The target is a STAS domain-containing protein from an unclassified Synechococcus.

Target sequence: MSSVHVLSPTGILNGESGEALEEQIRTALESTTSPLLVDCSALTFMDSSGFGHLVVALKLARQQQRDLFLCGLSAQLLMVLQLTGTDKVFRMFESRQDCEDSLAATS

Starting nanobody, numbered sequentially along its chain: QVKLEESGGGLVQAGRSLRLSCAASEHLLNFDKMGWFRQAPGKERESVAVISRDGRSTSYADSVKGRFTISRDNAKKTLYLQMNSLKPEDTAVYYCAALSLSSGMKISWGQGTQVTVSS

In silico complex, binder last:
Amino acid sequence: MSSVHVLSPTGILNGESGEALEEQIRTALESTTSPLLVDCSALTFMDSSGFGHLVVALKLARQQQRDLFLCGLSAQLLMVLQLTGTDKVFRMFESRQDCEDSLAATS
Amino acid sequence: QVKLEESGGGLVQAGRSLRLSCAASEHLLNFDKMGWFRQAPGKERESVAVISRDGRSTSYADSVKGRFTISRDNAKKTLYLQMNSLKPEDTAVYYCAALSLSSGMKISWGQGTQVTVSS
């Protein structure tokens, strides 16, 4: 049984969809105490505005001492995170199942 | 269209050095970040070293700190990776990468150059 709250954006993460994702994260932080997982497996692209919203969402979660994880990043999106150094601030998993397995092993 | 071409790879004995070069088709200041990545057989591509646009900020993977140095020569449009004290674990295809945030977070990749370190 999953102990993580999953958000599954699709298509292109841009300024509009990034803002919507950020608001979904704000709402989830208020409505649950579970760690949050953004499953990126259905994303095809992320522009600079969408990336900015994702970083803001991480900051919001960290300010509340809550976990925000990523999974399912395409190779190109993962490399964007690595080149910007933000891979060091996100905890990332290959899949949703890997995230769930990791959390179960530590509880 | 940005083109990146790596060179300088090869077969080298452990403990020796190699210098990789990455020639870009345009001025390096057009990119927000540049870096070197590597991929060993059966493994995911991993970051090796990253350098900022102005060259003042660098970062390295823990496994290469103190042995590898990233640098850039804007006049030659070339990114470098000096690899000292090579180990068999450094065997991989090495890729040059350039990130442009103004292009919708697009990474341009080279085709890679093989580095093989024998004991």
């Amino acid at each position: 049984m999953s102990s993580v709250h999953v958000l599954s954006p699709t298509g292109i993460l841009n300024g509009e969809s990034g803002e919507a994702l950020e608001e979904q994260i704000r709402t989830a932080l208020e409505s649950t105490t579970s760690p949050l997982l953004v499953d990126c497996s259905a994303l095809t692209f992320m522009d600079s505005s969408g990336f900015g919203h994702l970083v803001v969402a991480l900051k919001l979660a960290r300010q509340q001492q809550r976990d925000l994880f990523l999974c399912g990043l395409s190779a190109q999106l993962l490399m964007v995170l690595q080149l910007t150094g933000t891979d060091k601030v996100f905890r990332m998993f290959e899949s949703r199942q890997d995230c769930e397995d990791s959390l179960a092993a530590t509880s | 269209q940005v083109k990146l071409e790596e060179s300088g790879g090869g077969l080298v004995q452990a403990g020796r050095s190699l210098r990789l070069s990455c020639a870009a088709s345009e001025h390096l200041l057009n990119f927000d970040k540049m870096g070197w990545f590597r991929q060993a057989p059966g493994k995911e591509r991993e970051s090796v070293a990253v350098i900022s646009r102005d060259g003042r900020s660098t970062s390295y993977a823990d496994s290469v700190k103190g042995r590898f140095t990233i640098s850039r020569d804007n006049a030659k449009k070339t990114l470098y990776l000096q690899m000292n004290s090579l180990k068999p674990e450094d065997t991989a295809v090495y890729y040059c990468a350039a990130l442009s945030l103004s292009s919708g977070m697009k990474i341009s990749w080279g085709q890679g150059t093989q580095v093989t370190v024998s004991s």

All structures and outcomes here come from computational predictions, and none has been measured.

## Variant 1: positions 99 and 107

With the binder edits Leu99 to Trp and Ile107 to Thr, predicted binding is greatly diminished. In the starting design, both CDR3 residues rest against target Leu83, and Ile107 also reaches target Met79 and Val80. The variant cannot be placed reliably. Crowding by tryptophan or loss of hydrophobic surface with threonine could each be responsible.

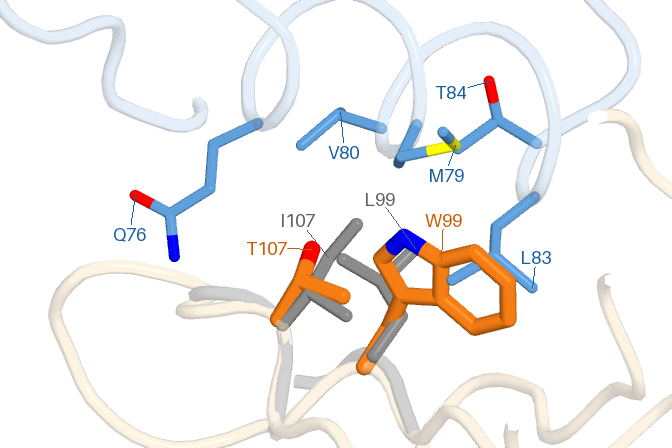
Leu99 to Trp and Ile107 to Thr are overlaid on the earlier pose near target Met79, Val80 and Leu83, with old side chains gray, new ones orange and target residues blue. Throughout, dashed lines are the polar contacts of just the one model drawn; the text counts only contacts that most of the models share.

## Variant 2: position 99

On its own, Leu99 to Lys pushes predicted binding sharply downward. Leucine sits against target Leu83, whereas lysine leaves no dependable pose, probably because a charge is costly to bury on this hydrophobic helix. The starting design remains the running best.

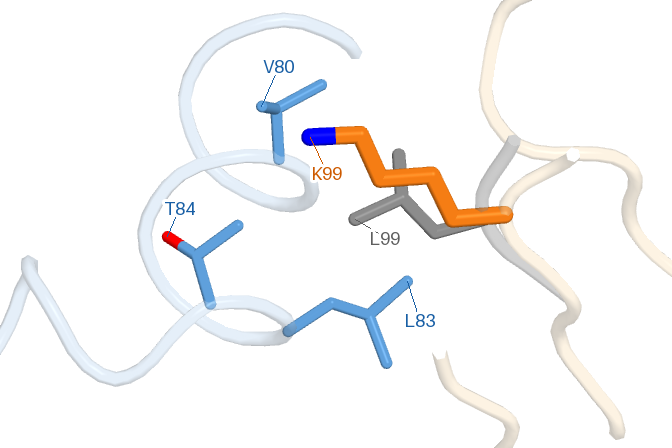
Leu99 to Lys is overlaid on the earlier pose beside target Val80, Leu83 and Thr84.

## Variant 3: positions 50 and 104

Introduce Val50 to Thr and Gly104 to Ser, and you get an improvement in predicted binding. In CDR2, Thr50 keeps valine's contact with target Leu83. In CDR3, Gly104 only grazes target residues 45 to 48, while Ser104 settles against target Phe45.

Binder Lys33 also gains contact with target Thr84, and a backbone hydrogen bond now links binder Leu101 to target Ser48. The loop may be seated better, though neither edit can take sole credit. Both carry forward.

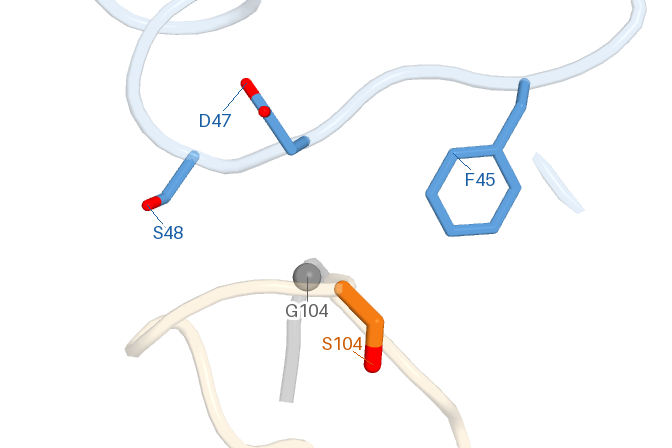
Gly104 to Ser is shown with target Phe45, Asp47 and Ser48.

## Variant 4: positions 35 and 104

For Gly35 to Thr with Ser104 to Ala, the predicted effect on binding is strongly unfavorable. Before the edits, Gly35 in CDR1 brushes target Leu83 and Ser104 meets target Phe45; afterward, the binder's placement is uncertain. Threonine may not fit where glycine does, or the serine hydroxyl may matter.

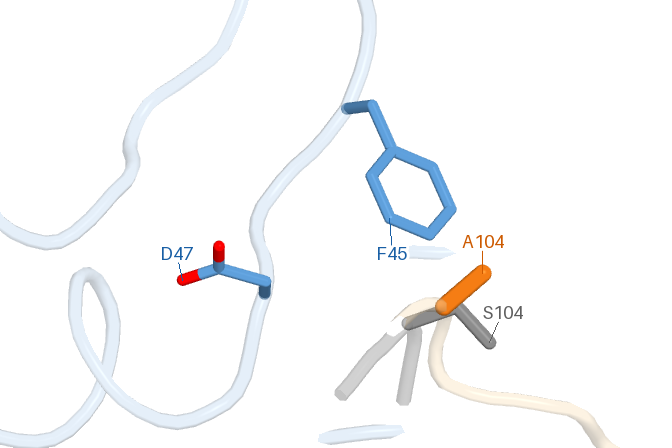
Ser104 to Ala is shown beside target Phe45 and Asp47.

## Variant 5: along CDR3

Leu99 to Ile, Leu101 to Ile, Ser103 to Gly and Ile107 to Arg: modelled binding deteriorates badly versus the running best. Leu99 and Ile107 cover target Leu83, Leu101 bonds to target Ser48, and Ser103 skims target Asp47 and Ser48. No trustworthy pose survives the edits. Arginine facing a hydrophobic patch is one plausible cause among several.

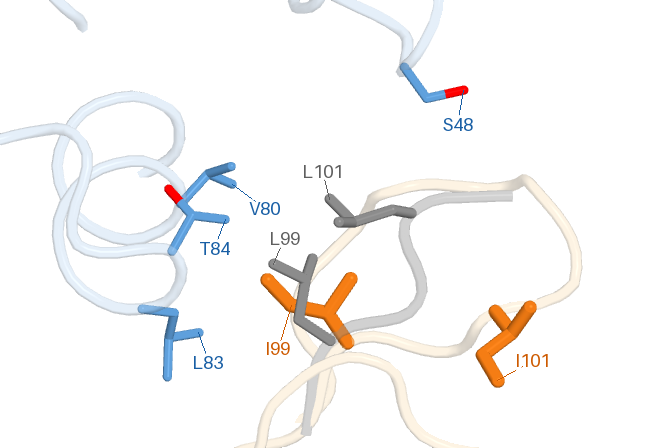
Leu101 to Ile and Leu99 to Ile are overlaid on the earlier pose near target Ser48, Val80 and Leu83.

## Variant 6: positions 104 and 105

The variant with Ser104 to Thr and Met105 to Gln shows much reduced binding in the prediction. Ser104 lies against target Phe45, and Met105 against target Met46, Asp47, Ser48 and Phe51. Their replacements cannot be located with confidence. Polar glutamine may be a poor partner for target Phe51, although threonine's branching could also disturb the loop.

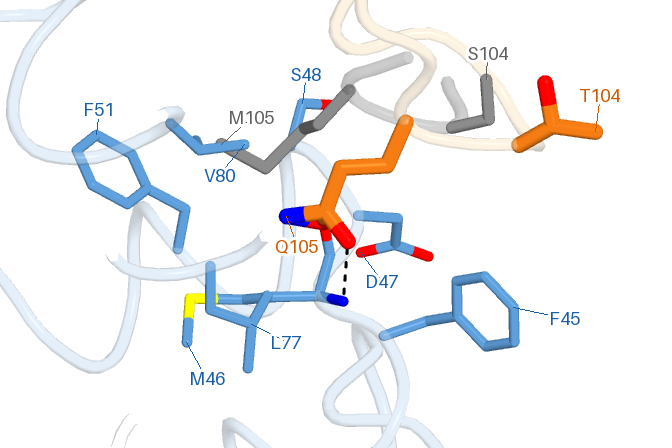
Met105 to Gln and Ser104 to Thr are shown with target Phe45, Met46, Asp47, Ser48 and Phe51.

## Variant 7: positions 35 and 101

With Gly35 to Ala and Leu101 to Ile, expected binding is severely diminished. The light touch of Gly35 on target Leu83 and the bond from Leu101 to target Ser48 give way to an unresolved interface. Even a methyl group may crowd position 35, or isoleucine may shift the CDR3 backbone.

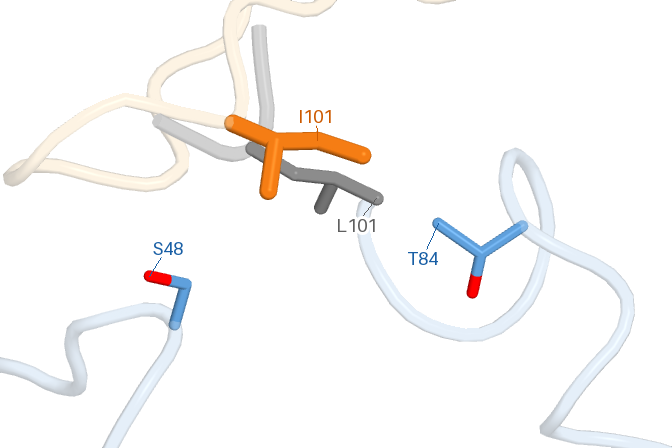
Leu101 to Ile is shown near target Ser48 and Thr84.

## Variant 8: position 33

Put simply, Lys33 to Tyr pushes predicted binding upward. This CDR1 position touches target Leu83 and Thr84 both before and after, so the gain involves no new partner. An aromatic ring probably covers these uncharged residues better than a flexible, charged lysine does. Tyr33 joins the running best.

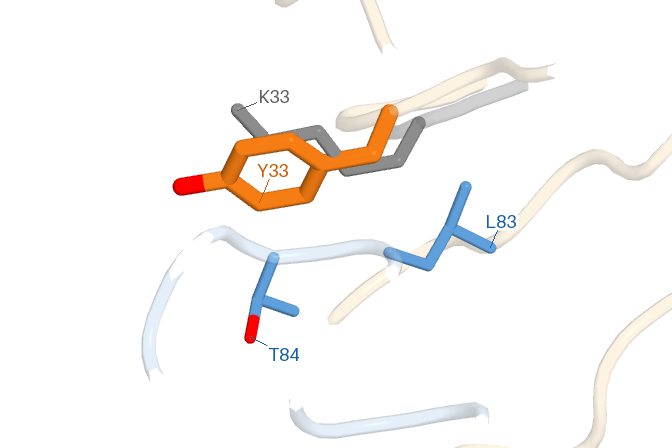
Lys33 to Tyr is shown against target Leu83 and Thr84.

## Variant 9: across the CDRs

Introduce Tyr33 to Phe, Ser59 to Ala, Leu99 to Val and Ile107 to Leu, and the result is a steep decline in predicted binding. Phe33 still meets target Leu83 and Thr84, Ala59 still grazes target Lys88, and Val99 still meets target Leu83. Leu107 keeps target Val80 and Leu83 but loses Met79. Thinner coverage of the helix may contribute, but the contacts hardly explain so large a drop.

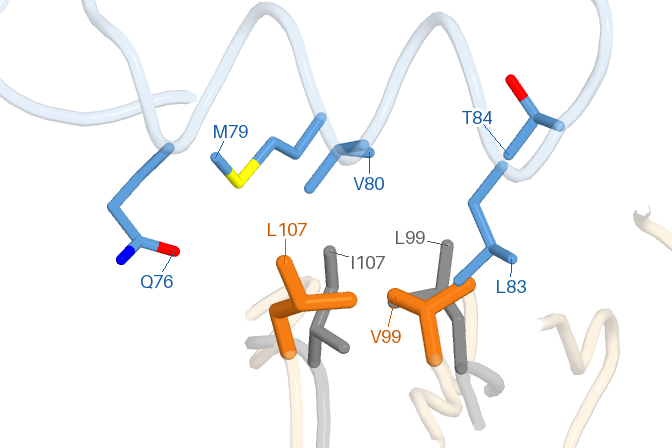
Ile107 to Leu and Leu99 to Val are shown with target Met79, Val80 and Leu83.

## Variant 10: positions 56 and 105

For Arg56 to Gly with Met105 to Trp, the computed effect on binding is highly unfavorable. Position 56 has no lasting contact with the target in either form. Trp105 retains methionine's contacts with target Asp47, Ser48 and Phe51 and adds Val80, but binder Leu101 loses its backbone hydrogen bond to target Ser48. In this setting, fitting the larger ring may cost more than the added packing returns.

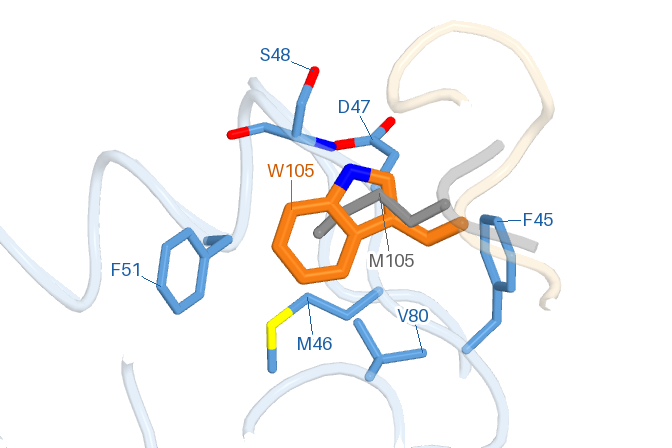
Met105 to Trp is shown among target Asp47, Ser48, Phe51 and Val80.

## Variant 11: positions 105 and 106

Met105 to Trp and Lys106 to Arg: predicted binding falls far below that of the running best. Trp105 adds target Phe45, Met46 and Val80 to methionine's contacts, and Arg106 just reaches target Gln76, where lysine has no steady partner. However, binder Leu99 comes off target Leu83, and the hydrogen bond to target Ser48 is lost again. Wider contact at one position seems not to make up for unseating others.

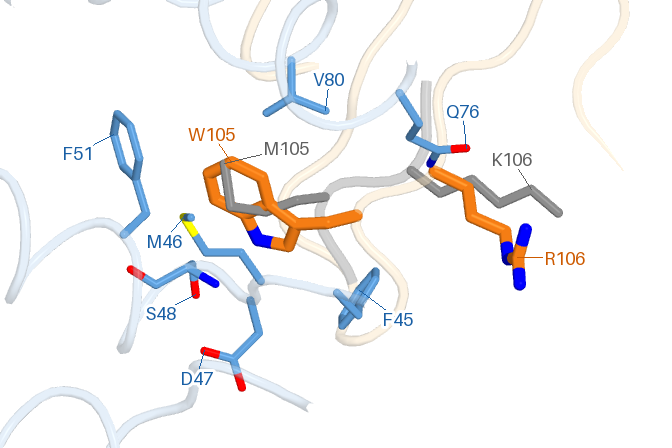
Met105 to Trp and Lys106 to Arg are shown with target Phe45, Phe51, Gln76 and Val80.

## Variant 12: positions 101 and 105

The variant with Leu101 to Gln and Met105 to Trp shows improved binding in the prediction. Gln101 hydrogen-bonds to target Ser48, replacing the earlier backbone bond. Trp105 keeps target Asp47, Ser48 and Phe51 and adds Val80 and Thr84, while binder Leu99 also gains target Val80.

Unlike the earlier Trp105 variants, this one keeps a hydrogen bond to target Ser48, which suggests that glutamine lets the loop hold that bond while housing the ring. Both edits carry forward as a pair.

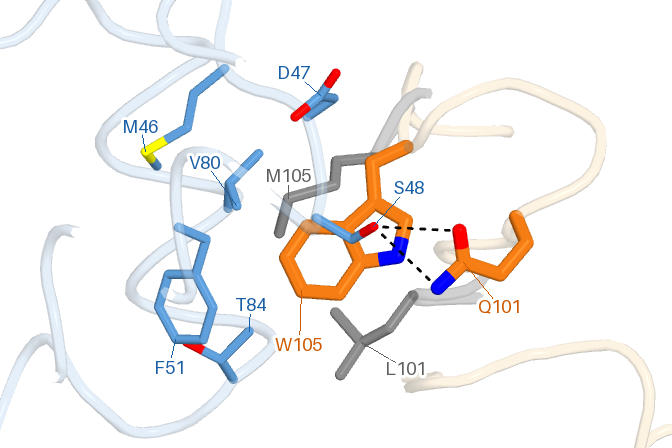
Met105 to Trp and Leu101 to Gln are shown with target Ser48, Phe51, Val80 and Thr84.

## Variant 13: position 99

With Leu99 to Val alone, predicted binding is greatly diminished. Leucine spans target Val80 and Leu83, while the valine variant has no reliable pose. Hydrophobicity alone appears insufficient: valine is shorter and branches closer to the backbone, so it probably cannot fill the same space.

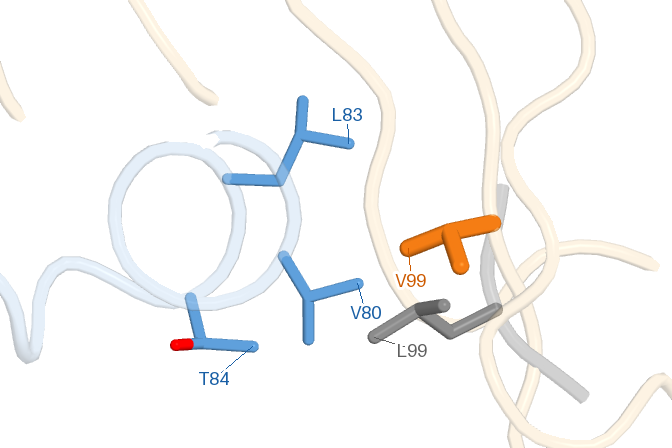
Leu99 to Val is shown beside target Val80, Leu83 and Thr84.

## Variant 14: positions 33 and 35

Together, Tyr33 to Gln and Gly35 to Met push modelled binding far downward. Tyr33 covers target Leu83 and Thr84, and Gly35 lightly touches Leu83; after the edits, the complex is poorly defined. Removing the ring and adding bulk in place of glycine could both hurt.

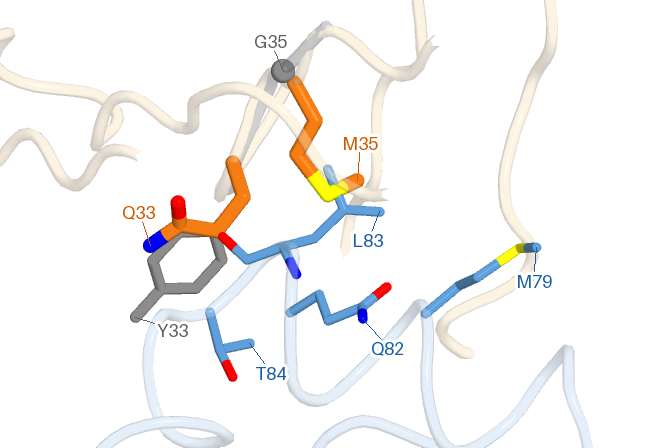
Tyr33 to Gln and Gly35 to Met are overlaid on the earlier pose near target Gln82, Leu83 and Thr84.

## Variant 15: positions 35 and 97

Introduce Gly35 to Phe and Ala97 to Tyr, and you get a large decline in expected binding. Gly35 grazes target Leu83 and Ala97 in CDR3 rests against it, but their aromatic replacements yield no convincing pose. The small residues likely leave a hollow for that leucine, which the rings would fill.

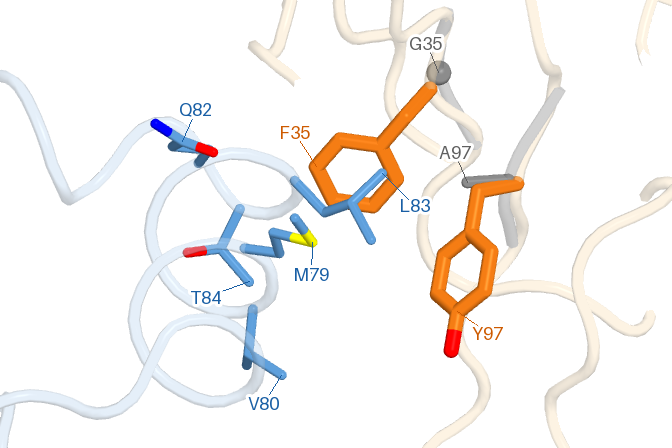
Ala97 to Tyr and Gly35 to Phe are overlaid on the earlier pose near target Met79, Val80 and Leu83.

## Variant 16: positions 33 and 99

For Tyr33 to Phe with Leu99 to Ile, the predicted effect on binding is very unfavorable. Tyr33 contacts target Leu83 and Thr84, and Leu99 contacts target Val80 and Leu83. Conservative as the edits look, the binder can no longer be placed confidently. Altered branching at position 99 would fit the valine result, though the lost tyrosine hydroxyl may also count.

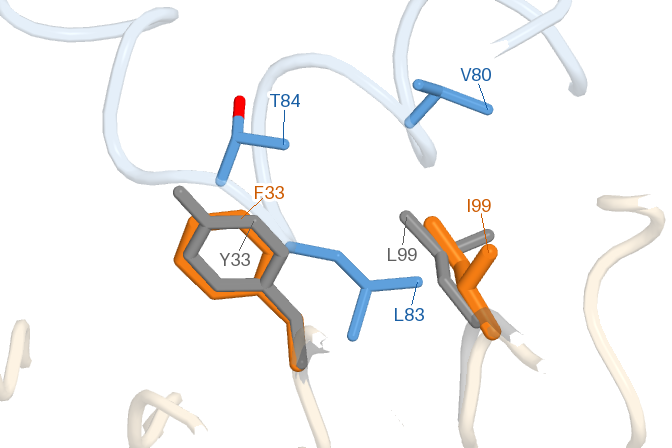
Tyr33 to Phe and Leu99 to Ile are overlaid on the earlier pose beside target Val80, Leu83 and Thr84.

## Variant 17: positions 30, 56, 59 and 106

Asn30 to Ser, Arg56 to Gly, Ser59 to Asn and Lys106 to Arg: predicted binding improves over the running best. Positions 30 and 56 have no steady target contact before or after, and Arg106 lies against target Phe45 just as lysine does. In CDR2, Ser59 only skims target Gln82 and Lys88, whereas the longer Asn59 rests against Lys88. That closer contact may explain the gain, but it is not tested alone. All four edits are kept.

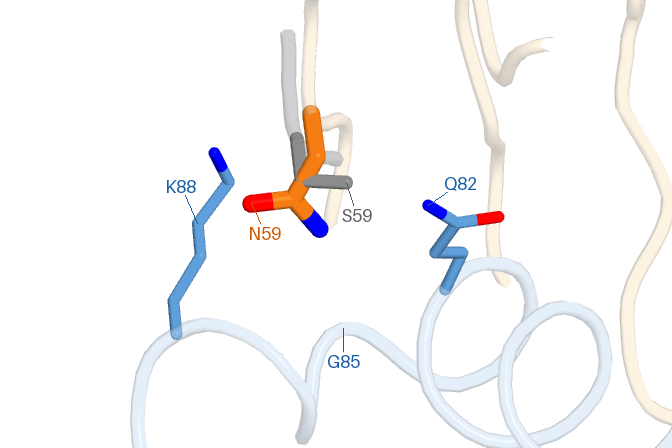
Ser59 to Asn is shown with target Gln82, Gly85 and Lys88.

## The resulting design

Variant 17 is the overall best, with predicted binding far better than the starting design's and a confidently modelled interface. It carries Asn30 to Ser, Lys33 to Tyr, Val50 to Thr, Arg56 to Gly, Ser59 to Asn, Leu101 to Gln, Gly104 to Ser, Met105 to Trp and Lys106 to Arg.

Final sequence: QVKLEESGGGLVQAGRSLRLSCAASEHLLSFDYMGWFRQAPGKERESVATISRDGGSTNYADSVKGRFTISRDNAKKTLYLQMNSLKPEDTAVYYCAALSQSSSWRISWGQGTQVTVSS

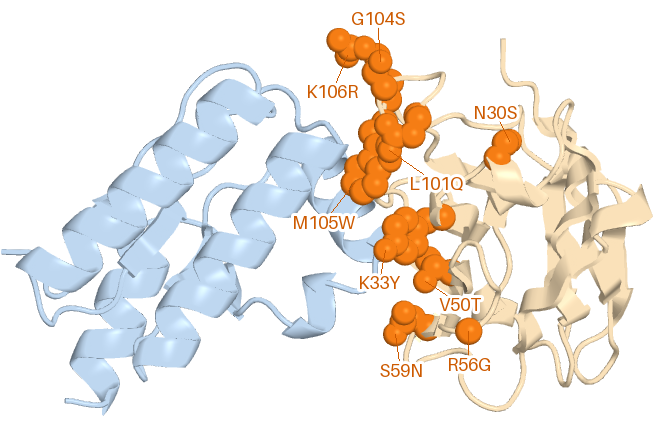
The final complex is shown with the target pale blue, the binder pale orange and side chains that differ from the start as orange spheres.

## What this target wants

The predictions favor a close, mostly hydrophobic fit around target Leu83 and its helix neighbors Met79 and Val80. Binder Tyr33, Phe37, Thr50, Ala97, Leu99 and Ile107 surround that leucine, while the binder's framework residues Trp109 and Ser47 meet target Met79 and Gln82, respectively. Single edits give the firmest guidance: tyrosine is preferred to lysine at binder position 33, and leucine to valine or lysine at 99.

Around target Ser48 and Phe51, the predictions favor a large nonpolar side chain together with a hydrogen bond, supplied by binder Trp105 and Gln101. At the rim, binder Asn59 meets target Lys88 and binder Arg106 meets target Phe45, though their individual value is unknown.

The predictions argue against replacing binder Leu99, or adding Trp105 at the expense of the bond to target Ser48. On the weaker evidence of combined edits, they also favor keeping binder Gly35 and Ala97 small, and avoiding polar or charged side chains at binder positions 105 and 107.